# Tuning a helical minibinder against a bacterial DUF721 protein

The target was a bacterial DUF721 domain-containing protein, possibly a single domain of it: MPSNDQGTLMETNRRKDSPTPLKDILTALLADSKLPFNPQDAFIWKIWDEVVGPAIARNAQPLWIKDRRLRVKVSDPIWLQELSYLEGSVREKLNARLGRQAVEKIEFRLSSR

The starting design was a 63-residue minibinder, two helices joined by a loop: GLEELEAEAESIALQIKAILAENREAFKEPEPDEETDRNRNETQQLFAKLFSVLEAIREAKAQ

In silico complex, binder last:
């Protein structure tokens, strides 16, 4: 059956090429109402280092956000207590940069990786 | 250029779609295993990268 008709030229119907495949892919991806998170919360990953500074960023990185709870993996247990004290300040800075109350709580979790 | 950026964005979007399709129910579990946590984190990082590439595309088109 695969007398594939490559070069059929039936695809010469390229009048100004319709929408790029990228737009179609993005539309389908963002319209998926079953996404387990708000895609715009990914912006947290872009601003994290600036918000917390390089020392914290080396030792703590966002892991996941769901239901406005941001989970942050922490690479060294000595940082857990300090970061817990800083939770409110970090949360407020994140939300200010995002322009909305995207994060209601930050949970710091020790991660072996 | 612009064609490379658009190809990169398409590749990232397809990766996200594949991970979501395979992990949608696992992502809802209250006590996920380590693999699920890695897949969640990868998905969020891919979204961040996607938005970065989309921004570059917008800049290239404004020129």

The site on the target ran from a greasy helical stretch (Leu22, Ile25, Leu26, Leu29, Leu30) through a loop carrying Asp32, Leu35, Pro36 and Phe37 to a helical segment with Pro39, Gln40, Ala42, Trp45 and Lys46. Strands contributed Leu63, Trp64 and Ile65, along with the basic Lys66, Arg69 and Arg71.

All structures and binding effects described here were computed, not measured. Each mutant was compared with its parent, the best design up to that point.

## 1. Q44Y

The first mutant replaced Gln44, in the binder's second helix, with tyrosine. The starting design could not be placed reliably on the target, so the glutamine's contacts were unknown.

Q44Y was predicted to be affinity-neutral and was not kept. The mutant did take a defined position, with Tyr44 lying against the target's Phe37, Ala42, Trp45, Trp64 and Ile65 and hydrogen bonding to the Ile65 backbone. A ring with a polar tip seemed a reasonable fit for such aromatic surroundings, yet these contacts brought no overall advantage.

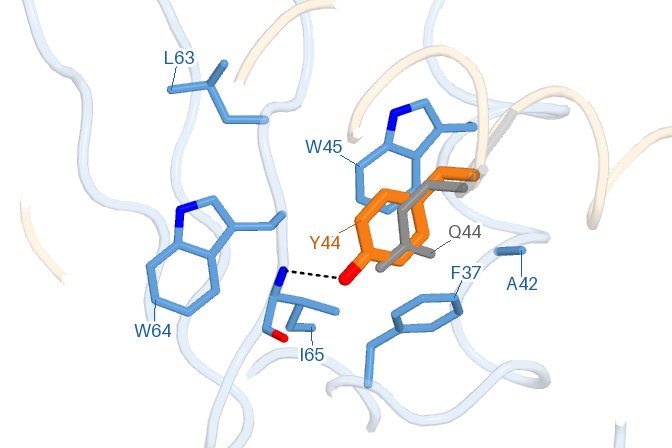
Q44Y beside the target's Phe37, Trp45, Trp64 and Ile65, with the old side chain in gray, the new one in orange and target residues in blue. Each close-up shows one of several predicted models, with close polar atoms joined by dashes; the text counts only contacts that most of the models share.

## 2. Q45E and F51P

Two substitutions went into the second helix together: Gln45 became glutamate and Phe51 became proline. Neither original residue had contacts that could be assigned.

In the model, the pair seemed to hurt binding, and it was dropped. The mutant's placement was also uncertain. Proline is a natural suspect, since it lacks the backbone NH that a helix needs and here displaced a large hydrophobic ring, but its effect could not be separated from that of the new negative charge.

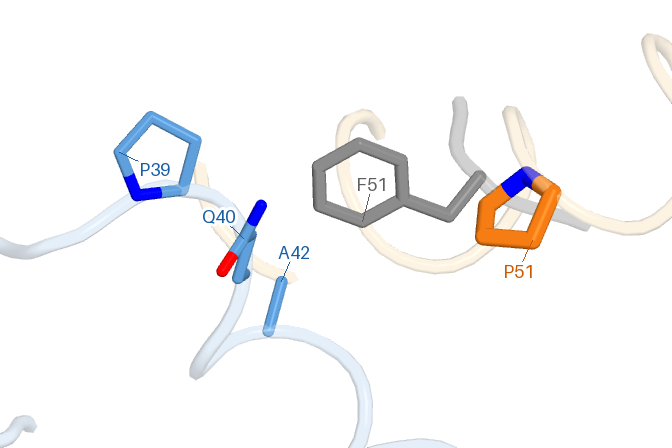
F51P with the target's Pro39, Gln40 and Ala42.

## 3. I16V and L50M

This mutant shortened Ile16 in the binder's first helix to valine and exchanged Leu50 in the second for the more flexible methionine. What the old side chains touched was unresolved.

The double mutant was predicted to perform like the parent, which stayed in place. It still had no dependable position on the target. Both substitutions preserved hydrophobic character and may simply have been too mild to matter, although opposing effects could not be excluded.

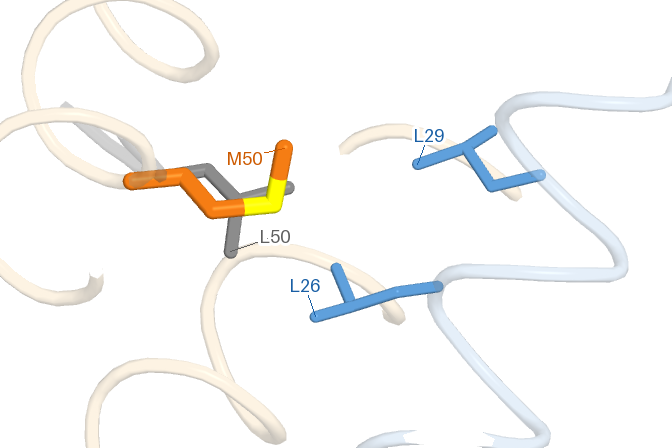
L50M with the target's Leu26 and Leu29.

## 4. E10L

Glu10, in the binder's first helix, became leucine, trading a negative charge for a greasy side chain. The glutamate had no established partner.

Applied to the parent, E10L was computed to be binding-neutral and was set aside. Leu10 rested against the target's Leu22 and Ile25. The chemistry matched, so the lack of a gain suggested that this contact contributed little.

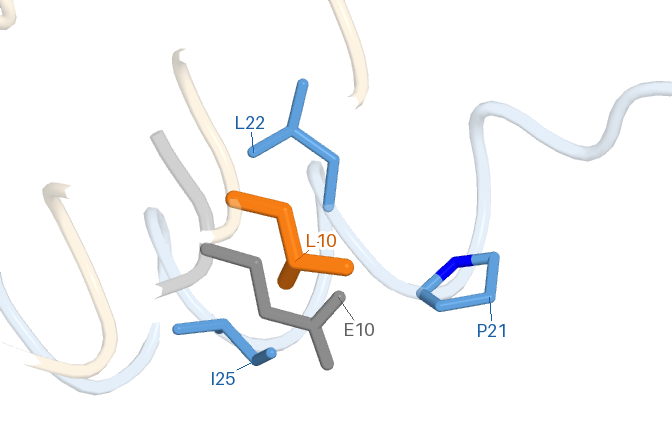
E10L near the target's Pro21, Leu22 and Ile25.

## 5. I16W

Next, the binder's Ile16, whose contacts were still undefined, was replaced by tryptophan, the largest side chain.

I16W was expected to leave the binder less able to bind, and it was discarded. No trustworthy arrangement of the complex emerged, so contacts offered no explanation. Since valine had been tolerated here alongside L50M, one possibility was that the position accepted a compact aliphatic group but had no room for an indole.

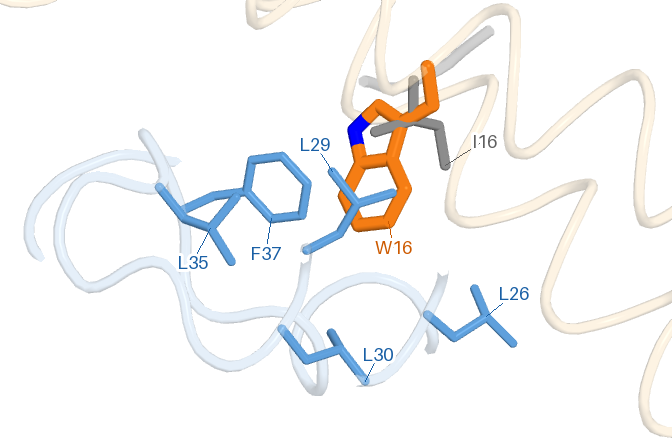
I16W with the target's Leu26, Leu29, Leu30, Leu35 and Phe37.

## 6. R24K and F47Y

Arg24 in the binder's first helix became lysine, keeping its charge, while Phe47 in the second gained a hydroxyl as tyrosine. The parent's uncertain placement left both old residues without known contacts.

The short version from the prediction: likely no change in binding, so neither was retained. Lys24 made no lasting contact with the target, while Tyr47 nestled against its Leu30, Phe37, Pro39 and Ala42. That nonpolar patch appeared to accommodate an aromatic ring, though nothing suggested that the hydroxyl added anything.

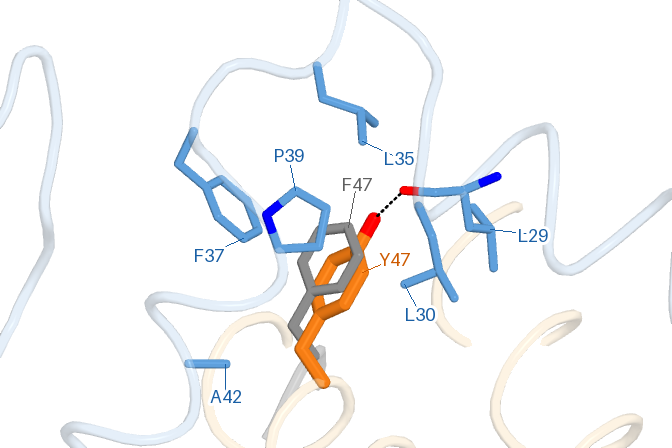
F47Y among the target's Leu30, Phe37, Pro39 and Ala42.

## 7. L50A

Leu50 in the binder's second helix, with no contacts yet assigned, was trimmed to alanine.

The modelled effect on affinity was neutral, and the parent was unchanged. Ala50 still reached the target's Leu26 with its lone methyl group. Together with the earlier methionine mutant, this suggested that the position tolerated nonpolar side chains of quite different sizes, at least in this background.

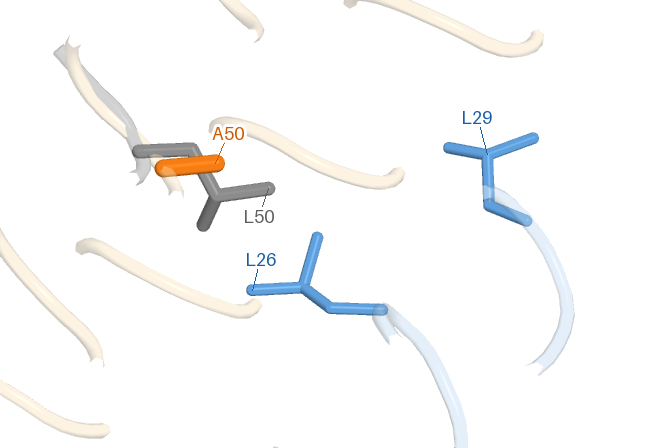
L50A beside the target's Leu26 and Leu29.

## 8. L54Y

One helical turn further along the binder, Leu54 became tyrosine, a larger and partly polar residue. The leucine's partners could not be read from the parent.

L54Y seemed to do nothing for predicted binding and was left behind. The mutant did not settle convincingly on the target either, leaving no structural basis for judging how the ring fitted.

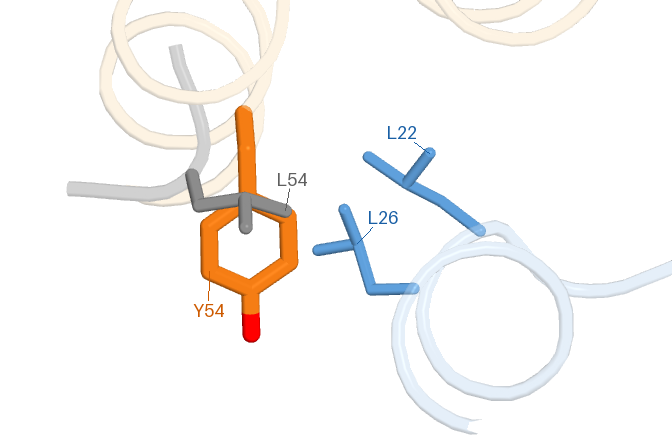
L54Y with the target's Leu22 and Leu26.

## 9. E10Q

The binder's Glu10, still without a known partner, was changed to glutamine, removing the charge while preserving the shape.

This mutant was computed to perform on a par with the parent and was not adopted. Gln10 leaned against the target's Ile25. With glutamate, leucine and glutamine all faring similarly, position 10 looked peripheral, with little preference for charge or hydrophobicity.

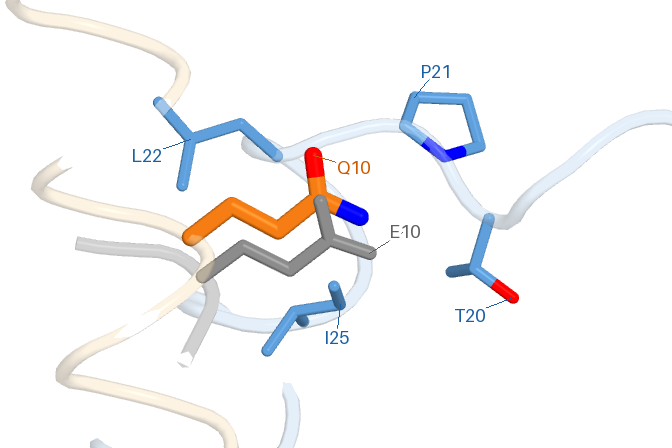
E10Q near the target's Thr20, Pro21, Leu22 and Ile25.

## 10. P30K

This substitution lay in the loop between the binder's helices, where the rigid Pro30 became a flexible, positively charged lysine. The proline had no identifiable contacts.

P30K was predicted to favor binding, and the mutant became the new parent. The complex now had a well-defined arrangement, but Lys30 itself kept no consistent contact with the target. The benefit was therefore probably indirect. Proline restricts the backbone, and removing it may have let the loop take a more suitable shape.

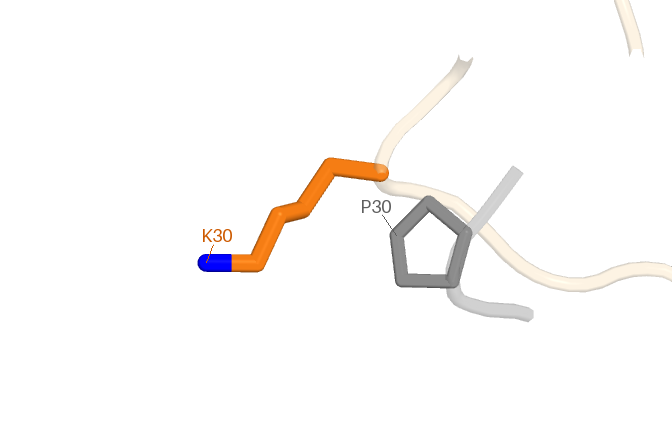
P30K, with no target residue close enough to be drawn.

## 11. E3A and K17Q

On the P30K parent, two charges were removed from the first helix: Glu3 became alanine and Lys17 became glutamine. Glu3 had stayed clear of the target, and Lys17 had only grazed the target's Leu29.

The pair was expected to leave the binder better able to bind, and both were carried forward. Ala3 remained out of contact, while Gln17 brushed the target's Ile25 and Leu29. A neutral amide may sit more comfortably than a charge beside those greasy residues, and alanine is a good helix former. The contacts changed little, however, and neither substitution could be credited alone.

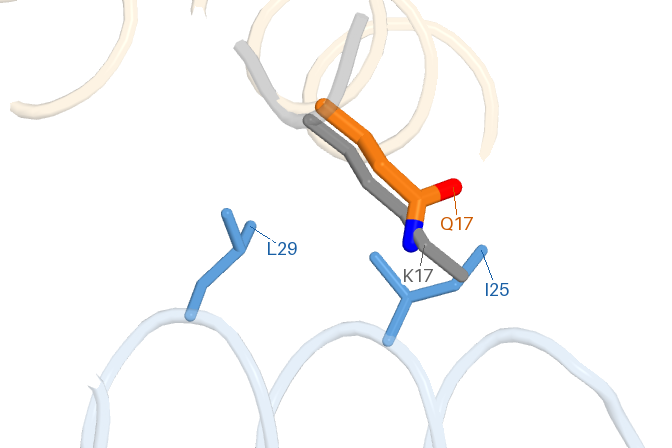
K17Q next to the target's Ile25 and Leu29.

## 12. S52W

Ser52, in the binder's second helix, became tryptophan. The serine had formed a hydrogen bond with the target's Lys46.

The computed verdict on S52W was likely worse binding, so the serine stayed. Trp52 lay against Lys46 without the hydrogen bond, and the binder's neighboring Phe51 lost its contact with the target's Leu30. The bulky ring may have cost a polar interaction and also nudged the helix out of its hydrophobic seat.

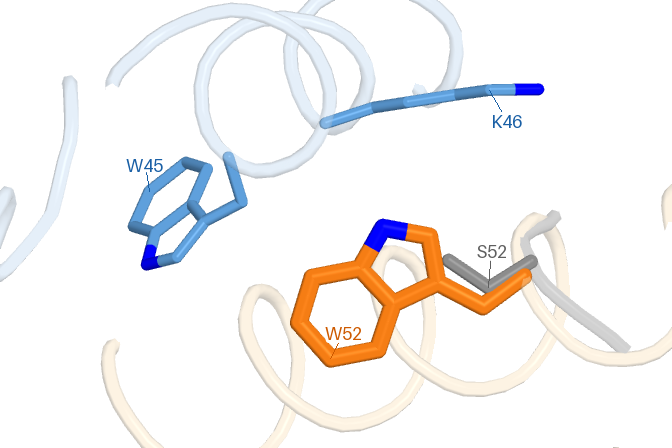
S52W with the target's Trp45 and Lys46, with the old binder laid onto the new pose.

## 13. I16K

The binder's Ile16 was changed to lysine. In the current parent, the isoleucine sat against the target's Leu29.

I16K was a strongly affinity-reducing change in the prediction and was rejected. The mutant could no longer be positioned reliably. Burying a charge against a leucine-rich surface is costly, which probably explained the large drop. Taken with the valine and tryptophan mutants, it suggested that position 16 needed a side chain both nonpolar and modest in size.

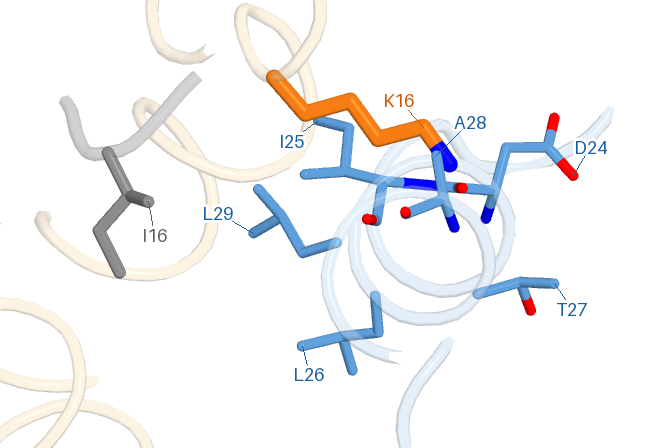
I16K with the target's Ile25, Leu26 and Leu29, with the mutant laid onto the earlier design's pose.

## 14. R40L

Arg40, in the binder's second helix, became leucine. The arginine had rested against the target's Trp64.

R40L seemed to help modelled binding greatly, and this mutant took over as the parent. Leu40 touched both Trp64 and Phe37 on the target, although the binder's Thr43 lost its own contact with Phe37. The binder's loop also engaged: the Lys30 backbone hydrogen bonded to the target's Arg69, and Glu31 formed salt bridges with Arg69 and Arg71.

Leucine probably suited the space between the two aromatic rings better than arginine did. Removing a positive charge may also have eased the loop's approach to the target's basic strands.

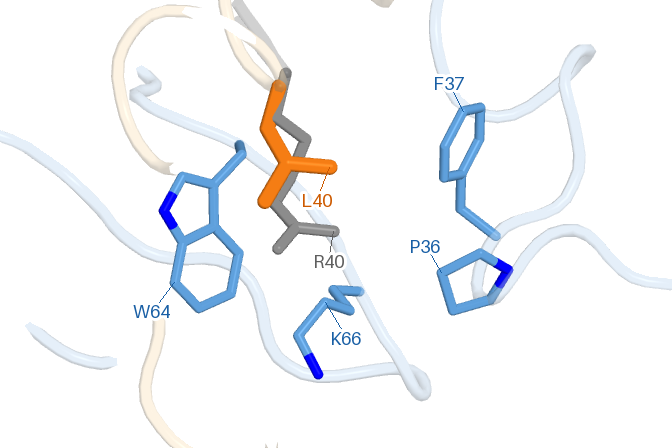
R40L among the target's Pro36, Phe37, Trp64 and Lys66.

## 15. E6M and N41Q

Glu6 in the binder's first helix became methionine, and Asn41 in the second was lengthened to glutamine. Glu6 had lain against the target's Leu22, while Asn41 had touched the target's Leu63 and hydrogen bonded to its backbone.

The double mutant was predicted to underperform the parent and was not kept. Met6 only skimmed Leu22, and Gln41 stayed against Leu63 but lost the hydrogen bond. The salt bridge from the binder's Glu31 to the target's Arg69 also disappeared. An extra methylene may have pushed the amide past its backbone partner, though the methionine could have been responsible as well.

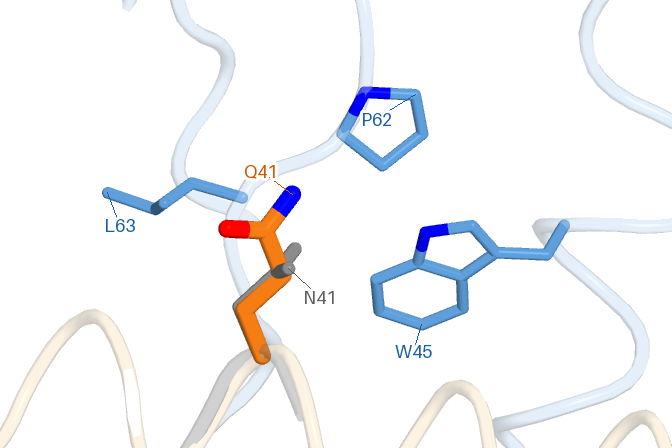
N41Q with the target's Trp45, Pro62 and Leu63.

## 16. L14D

Leu14, in the binder's first helix, became the negatively charged aspartate. The leucine had made only glancing contact with the target's Ile25.

L14D came out binding-neutral in the model, and the parent was retained. Asp14 had no persistent contact with the target. The position probably faced mostly toward solvent, where a charge is easy to accommodate.

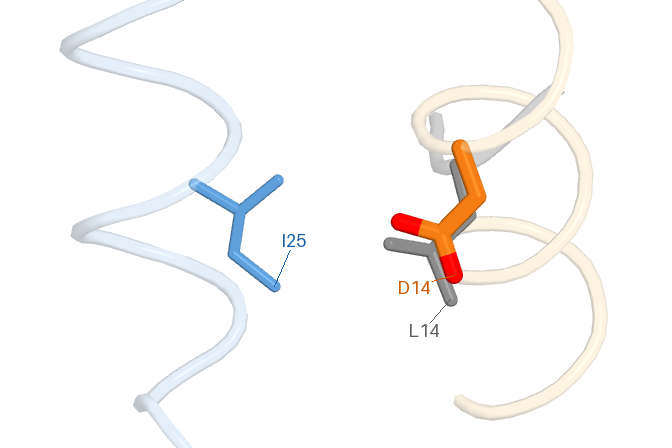
L14D near the target's Ile25.

## The resulting binder

The best design overall carried E3A, K17Q, P30K and R40L. It was predicted to bind far better than the start, with a confidently modelled interface.

Its sequence was: GLAELEAEAESIALQIQAILAENREAFKEKEPDEETDRNLNETQQLFAKLFSVLEAIREAKAQ

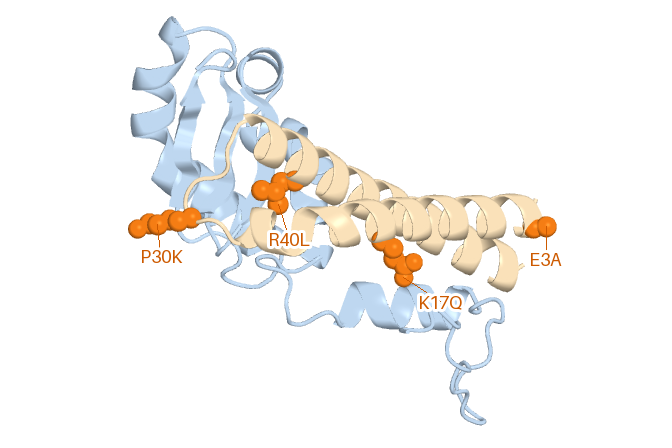
The whole final complex, with the target in pale blue, the binder in pale orange and the side chains that differ from the start as orange spheres.

## What the predictions favor for this target

The predictions favored a nonpolar core along the target's helices and connecting loop. The binder's Ile16 met Leu29, Leu20 met Leu35, Phe27 met Pro36, and Leu50 and Leu54 met Leu26. Two binder rings covered further hydrophobic surface: Phe47 against Leu29, Phe37 and Pro39, and Phe51 against Leu30, Pro39 and Gln40. Compact aliphatic residues looked most valuable at binder position 16 and at position 40, against the target's Phe37 and Trp64.

Around that core, the modelled interface used well-placed polar groups. The binder's Asp37 hydrogen bonded to Trp64, Asn41 to the Leu63 backbone and Ser52 to Lys46. Its Gln44 reached the Ile65 backbone from among the target's aromatic rings, much as tyrosine had. The binder's loop, with proline gone from position 30, offered backbone hydrogen bonds to Lys66 and Arg69 and the acidic Glu31 to Arg69 and Arg71. One more salt bridge joined the binder's Arg24 to the target's Asp32.

The predictions argued against lysine or tryptophan at binder position 16, arginine at 40 and tryptophan at 52. Proline at 51 and a longer amide at 41 also deserved caution, although each was tested only in a pair. Positions 10 and 14 appeared forgiving, with little to gain from added hydrophobicity.